Side-chain substitutions in a minibinder against a YCII-related protein

The target is a YCII-related domain-containing protein from Flavobacteriaceae, or possibly one domain of it.

Target sequence: MFIINFNFVKPIEEVNRFTEDHRNYISEQYNTGKFIIGGPKSPRTGGIVIANCDSKEEVYEILDKDPLIQKEVAEYSIIEFTPVMSTTDLNHYHQ

Starting minibinder, 82 residues: SRELIRRAIEEVVAEADGLGAEEFAERVERLLERIARESGDPAIRESAERILRMVKRIMRQPGVSPEEAKRDIAGALRRVVQ

A model of the two together, with the target as the first chain:
Amino acid sequence: MFIINFNFVKPIEEVNRFTEDHRNYISEQYNTGKFIIGGPKSPRTGGIVIANCDSKEEVYEILDKDPLIQKEVAEYSIIEFTPVMSTTDLNHYHQ
Amino acid sequence: SRELIRRAIEEVVAEADGLGAEEFAERVERLLERIARESGDPAIRESAERILRMVKRIMRQPGVSPEEAKRDIAGALRRVVQ
Repeated sequence: MFIINFNFVKPIEEVNRFTEDHRNYISEQYNTGKFIIGGPKSPRTGGIVIANCDSKEEVYEILDKDPLIQKEVAEYSIIEFTPVMSTTDLNHYHQ
Repeated sequence: SRELIRRAIEEVVAEADGLGAEEFAERVERLLERIARESGDPAIRESAERILRMVKRIMRQPGVSPEEAKRDIAGALRRVVQ
């Protein structure tokens, strides 16, 4: 599984120009089950997403199509981890 | 056409093991820049430019070694040309 850490690299008013398109795109990734949970950071300097992709290459492909990434108003970093413990409703993600 | 781009990318990826990470990244970038510059098809130019941006983002990932970046680029390129 992957942690995706988004960071805004432009002023919030420029980021906001693409936020609706971004939310629509991200919503599709939750609908397909590629993204599990996510949201804005506090303070709102970016966002976090937990992704269940088959490979790191799939994460790059998905993020390449994100409007915030395409417009270069955000950057990201990726951490891969092995899920071994969770609440009961998430037990099917354990590896 | 798109088949020609696919073959060119596959050839560079096939050479990855014989190249250092910086040399591999440089060859990939030069290939994609040439495709974008020389293509008369706007869709191919847009695709090459998008892939070039993705390669540069992989190279900038914090805490990623050059060899890991080379592996990630090669894997991502194989996925894109399928």

The site on the target is a helical face where K56, E57, E61 and D64 surround the aromatic Y60, with I69 and a strand bearing Y76, S77 and I78 alongside. The binder meets this largely acidic surface with helices 3 and 4 and the loop between them. All structures and binding changes described here are computed, not measured.

The first trial makes the substitution A76→N in binder helix 4, and predicted affinity is severely compromised. The alanine only grazes the target's E57, and the asparagine variant cannot be placed reliably on the target. So slight a starting contact does not explain the loss.

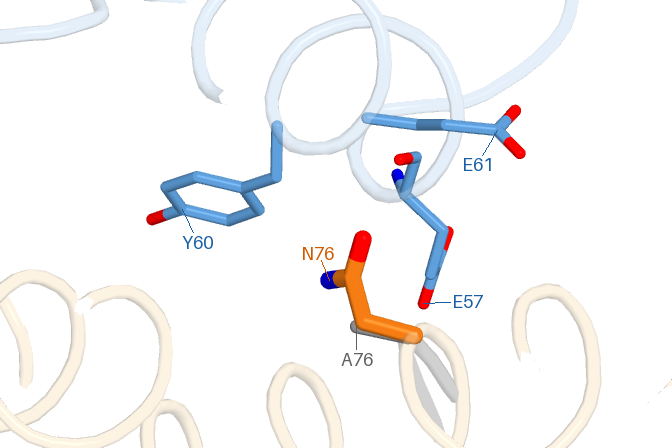
Binder A76→N, laid onto the earlier design's pose near target E57, Y60 and E61, with the old side chain gray, the new one orange and target residues blue. Each close-up shows one of several predicted models, with close polar atoms joined by dashes; some don't hold up in repeat predictions, and the text doesn't count them.

Q61→L, in the binder's loop, gives a worse predicted binder. Glutamine lies against the target's Y60 and Y76 and hydrogen-bonds to the backbone of its Y76 and I78. A leucine side chain cannot make such bonds, which may be why the variant's placement is uncertain.

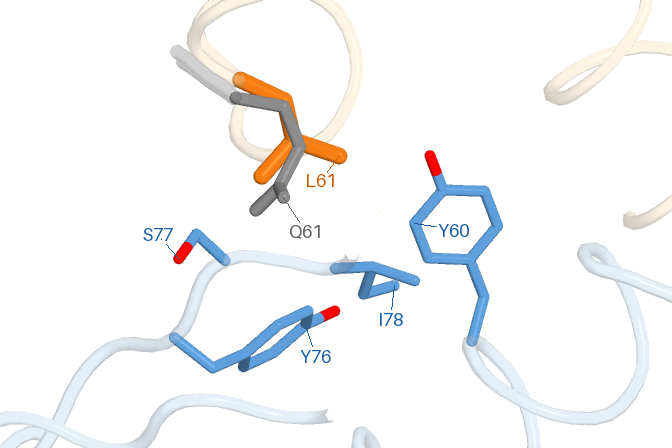
Binder Q61→L with target Y60, Y76, S77 and I78.

Modeled next is A76→H, which appears to leave binding about the same. Histidine reaches the target's E61, while binder M54 and Q61 gain contacts with target Y60, and binder R79 with target S55. Losses may offset these gains, including the salt bridge from binder R50 to target D64 and part of the loop's hold on the strand. The starting design remains the best so far.

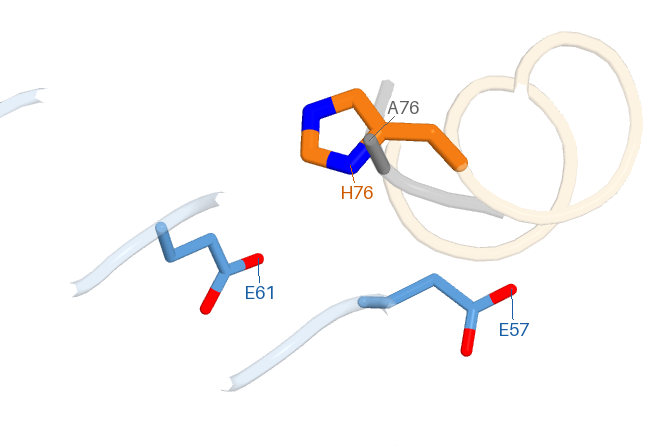
Binder A76→H with target E57 and E61.

The predicted effect of G75→R in helix 4 is a reduction in binding. Glycine just brushes the target's E57, and with arginine no dependable binding arrangement emerges. The charge should suit a glutamate, so lack of room is a plausible cause.

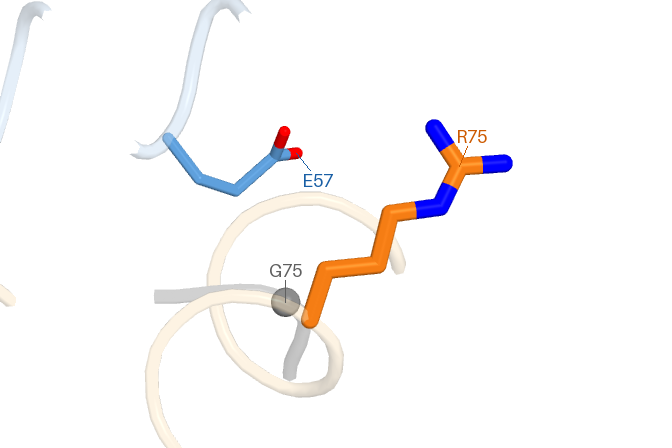
Binder G75→R with target E57.

Computationally, the binder carrying Q61→S binds far less favorably than the best design so far. Its position on the target is unresolved. Serine is polar, but probably too short to reproduce glutamine's backbone hydrogen bonds and its packing against the target's tyrosines.

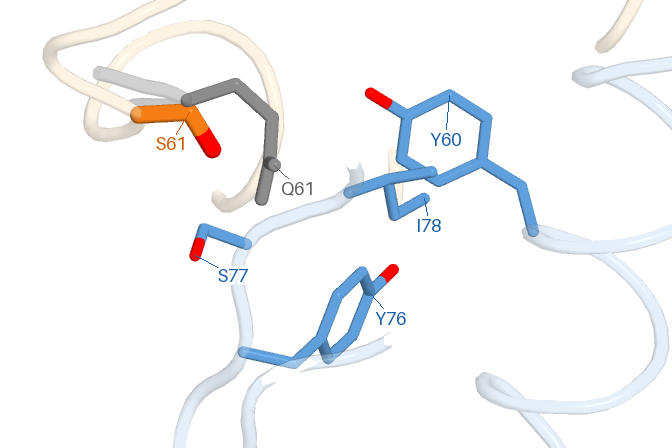
Binder Q61→S with target Y60, Y76, S77 and I78.

Predicted affinity for M54→I, in helix 3, is greatly improved. Methionine rests only on the target's D64, whereas isoleucine also covers its Y60 and E61, suggesting that the compact, branched side chain seats the helix better. Binder R53 takes over from R50 in bridging to target D64, and binder Q61 trades its bond to the target's Y76 backbone for one to Y60. The substitution is carried forward.

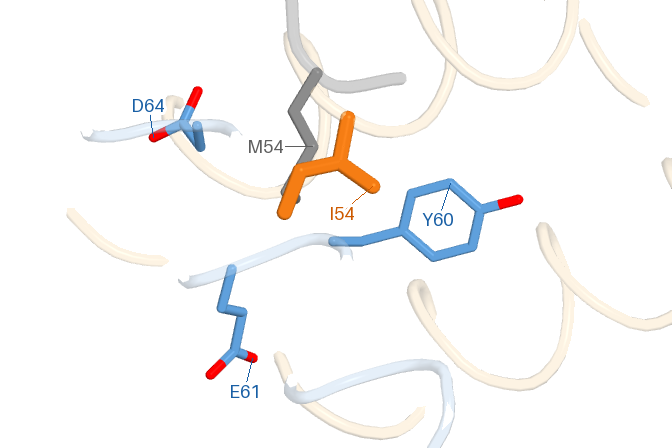
Binder M54→I with target Y60, E61 and D64.

V64→I, in the binder's loop, yields a better predicted binder. Neither side chain makes steady contact with the target, and binder R79 loses its packing against target E61, so the contacts do not explain the gain. The best design so far now carries I54 and I64.

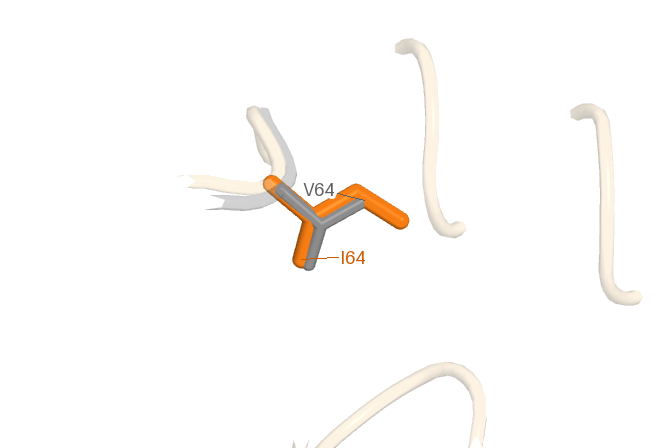
Binder V64→I, with no target residue close enough to be drawn.

Q61→L is modeled again on this new background, where it appears to impair binding. Leucine still lies against the target's Y60 and Y76, but gives up the contact with its S77 and the hydrogen bonds to its Y60 and I78 backbone. Binder R57 also loses its salt bridge to target D64. Packing alone seems unable to replace the amide.

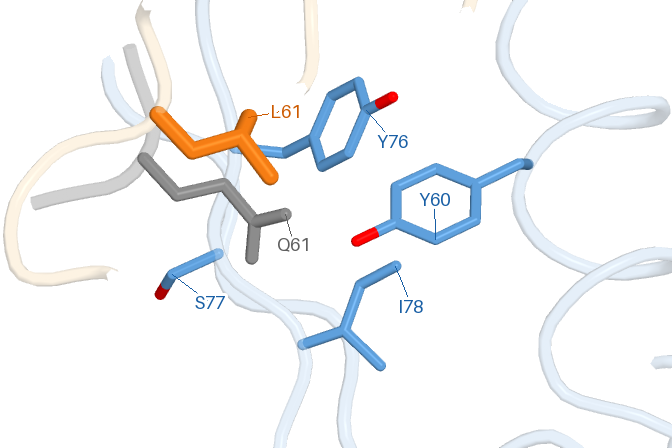
Binder Q61→L with target Y60, Y76, S77 and I78.

Judged against the best design so far, the computed effect of V28→A is neutral. This position in binder helix 2 has no lasting contact with the target in either form, and valine stays.

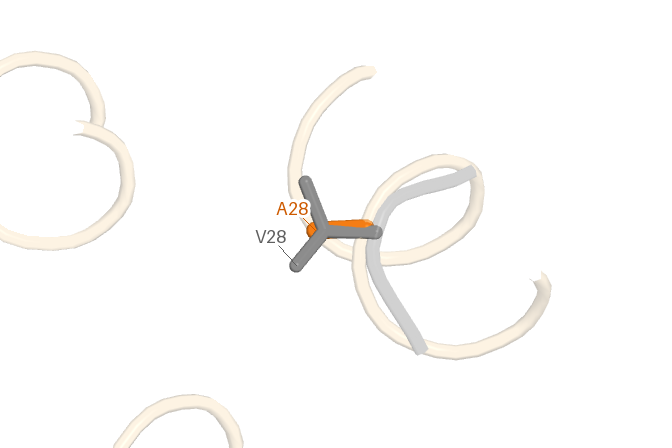
Binder V28→A, with no target residue near enough to be drawn.

With A76→H added to the best design so far, the binder is predicted to bind less favorably. Where alanine skims the target's E57, histidine now presses against its E57 and Y60. The same substitution is tolerated in the starting design, so the room available may depend on how the rest of the binder sits.

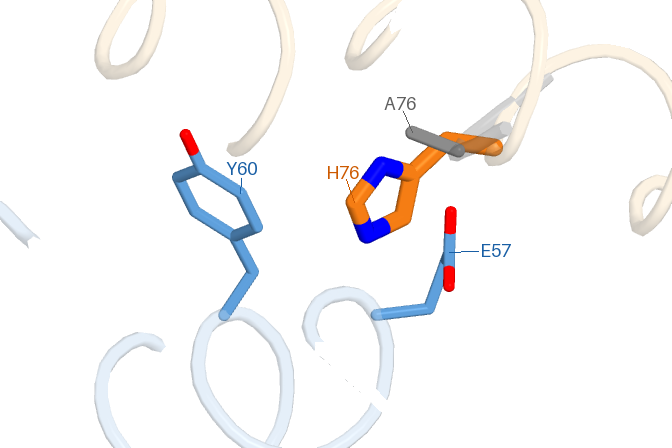
Binder A76→H with target E57 and Y60.

Expected affinity for G75→H is compromised. Histidine packs against and hydrogen-bonds to the target's E57, which glycine scarcely reaches, yet these contacts bring no net benefit. Together with the arginine trial, this suggests that bulk is unwelcome here.

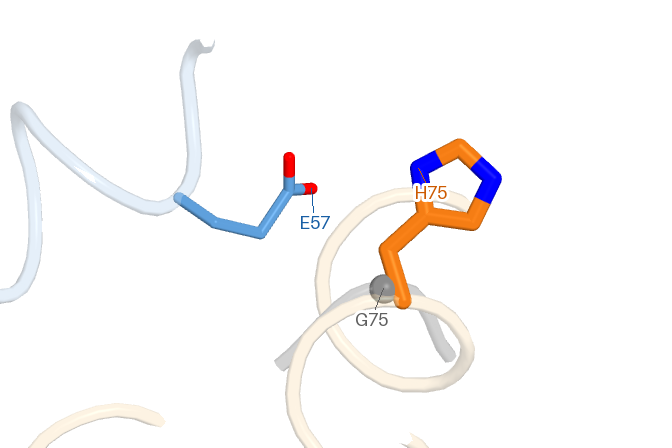
Binder G75→H with target E57.

E68→K, in helix 4, makes a far worse predicted binder. Glutamate forms a salt bridge with the target's K56, and the lysine variant has no well-defined place on the target. Repulsion between the two lysines is the likely reason.

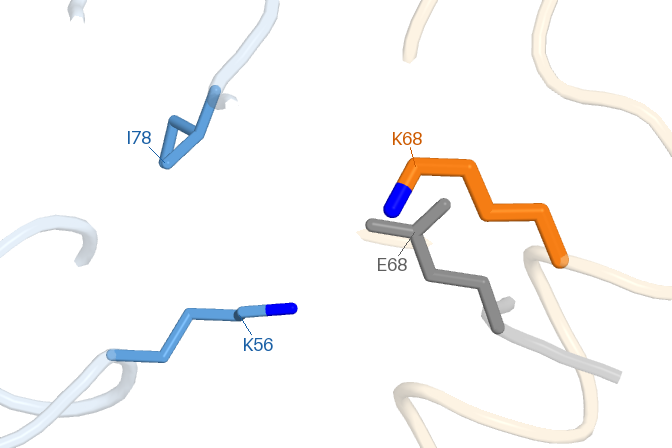
Binder E68→K with target K56 and I78.

Modeled at the same position, E68→I appears to leave binding essentially unaffected. Isoleucine keeps only a glancing contact with target K56, and binder Q61 stops packing against target Y60. The salt bridge thus seems dispensable, provided a like charge does not replace it. Glutamate is retained.

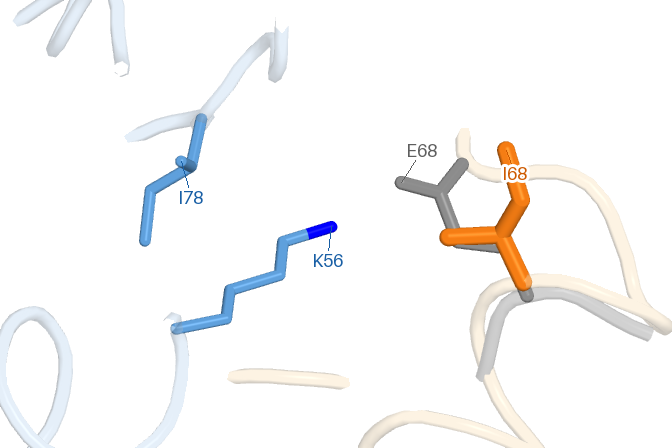
Binder E68→I with target K56 and I78.

The predicted effect of R57→Y in helix 3 is a large reduction in binding. Tyrosine preserves the packing against the target's I69 and Y76, but loses arginine's salt bridge to target D64 and its hydrogen bond to the I69 backbone. The charged tip probably supplies much of this residue's value.

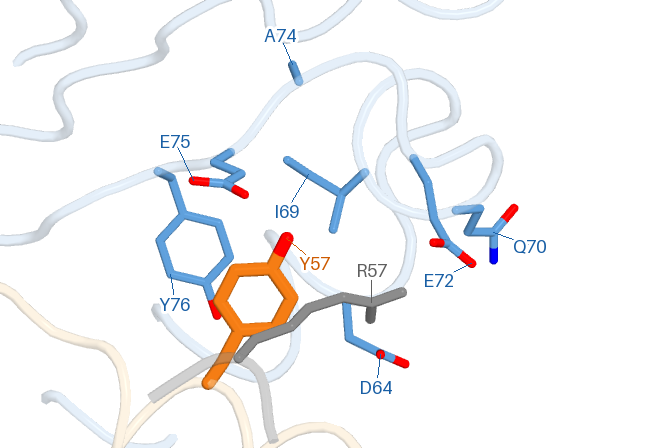
Binder R57→Y with target residues including D64, I69 and Y76.

Computationally, the binder carrying R53→L binds unfavorably compared with the best design so far. This helix 3 arginine also pairs with the target's D64, which leucine hardly touches. The aspartate appears to be best served by both arginines together.

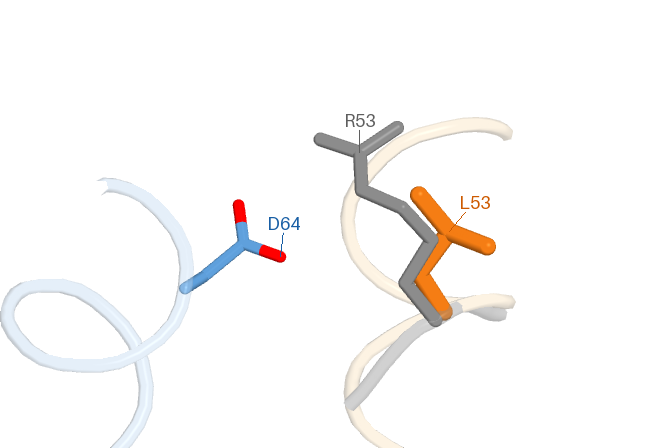
Binder R53→L with target D64.

Predicted affinity for I54→K is sharply reduced. Lysine stays against the target's Y60 but abandons the packing on its E61 and D64, and binder R53 loses its bridge to D64. Both the lysine and binder R79 form new salt bridges with target E57, which apparently cannot make up for the lost fit.

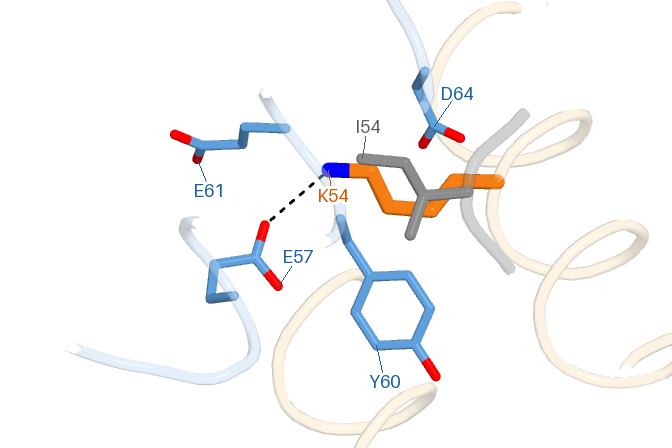
Binder I54→K with target E57, Y60, E61 and D64.

I58→A, in helix 3, produces a worse predicted binder. Both side chains touch the target's Y60, but alanine presumably buries less of the ring.

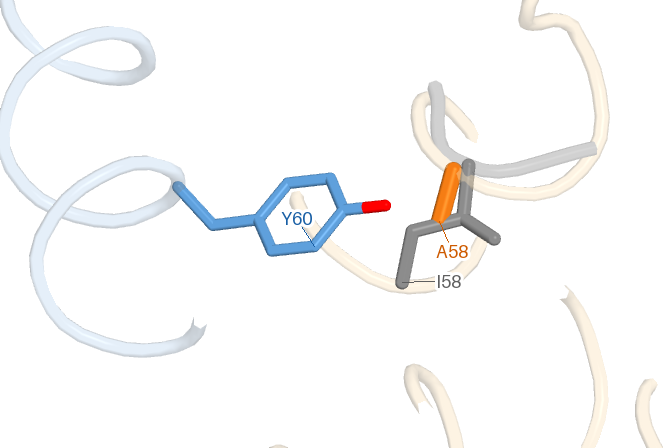
Binder I58→A with target Y60.

The best design overall carries M54→I and V64→I. It is predicted to bind far better than the start, and its interface is modeled with confidence.

Final sequence: SRELIRRAIEEVVAEADGLGAEEFAERVERLLERIARESGDPAIRESAERILRIVKRIMRQPGISPEEAKRDIAGALRRVVQ

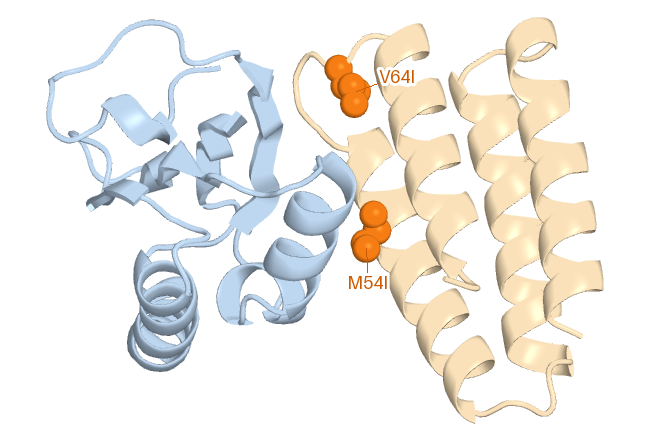
The final complex, with the target pale blue, the binder pale orange and the side chains that differ from the start as orange spheres.

For this target, the predictions favor hydrophobic cover for its Y60, surrounded by well-placed polar groups. On binder helix 3, that means isoleucines at 54 and 58, and arginines at 53 and 57 directed at target D64. In the binder's loop, they favor glutamine at 61 to hydrogen-bond with the target's strand, and isoleucine at 64 for reasons the contacts leave open. On helix 4, binder D72 meets target K56 and Y60, and binder R79 pairs with target E61, though neither is varied here. Binder position 68 accepts glutamate or isoleucine. The predictions disfavor lysine at binder positions 54 and 68, the loss of either arginine facing D64, alanine at 58, leucine or serine at 61, and larger side chains in place of the binder's G75 and A76.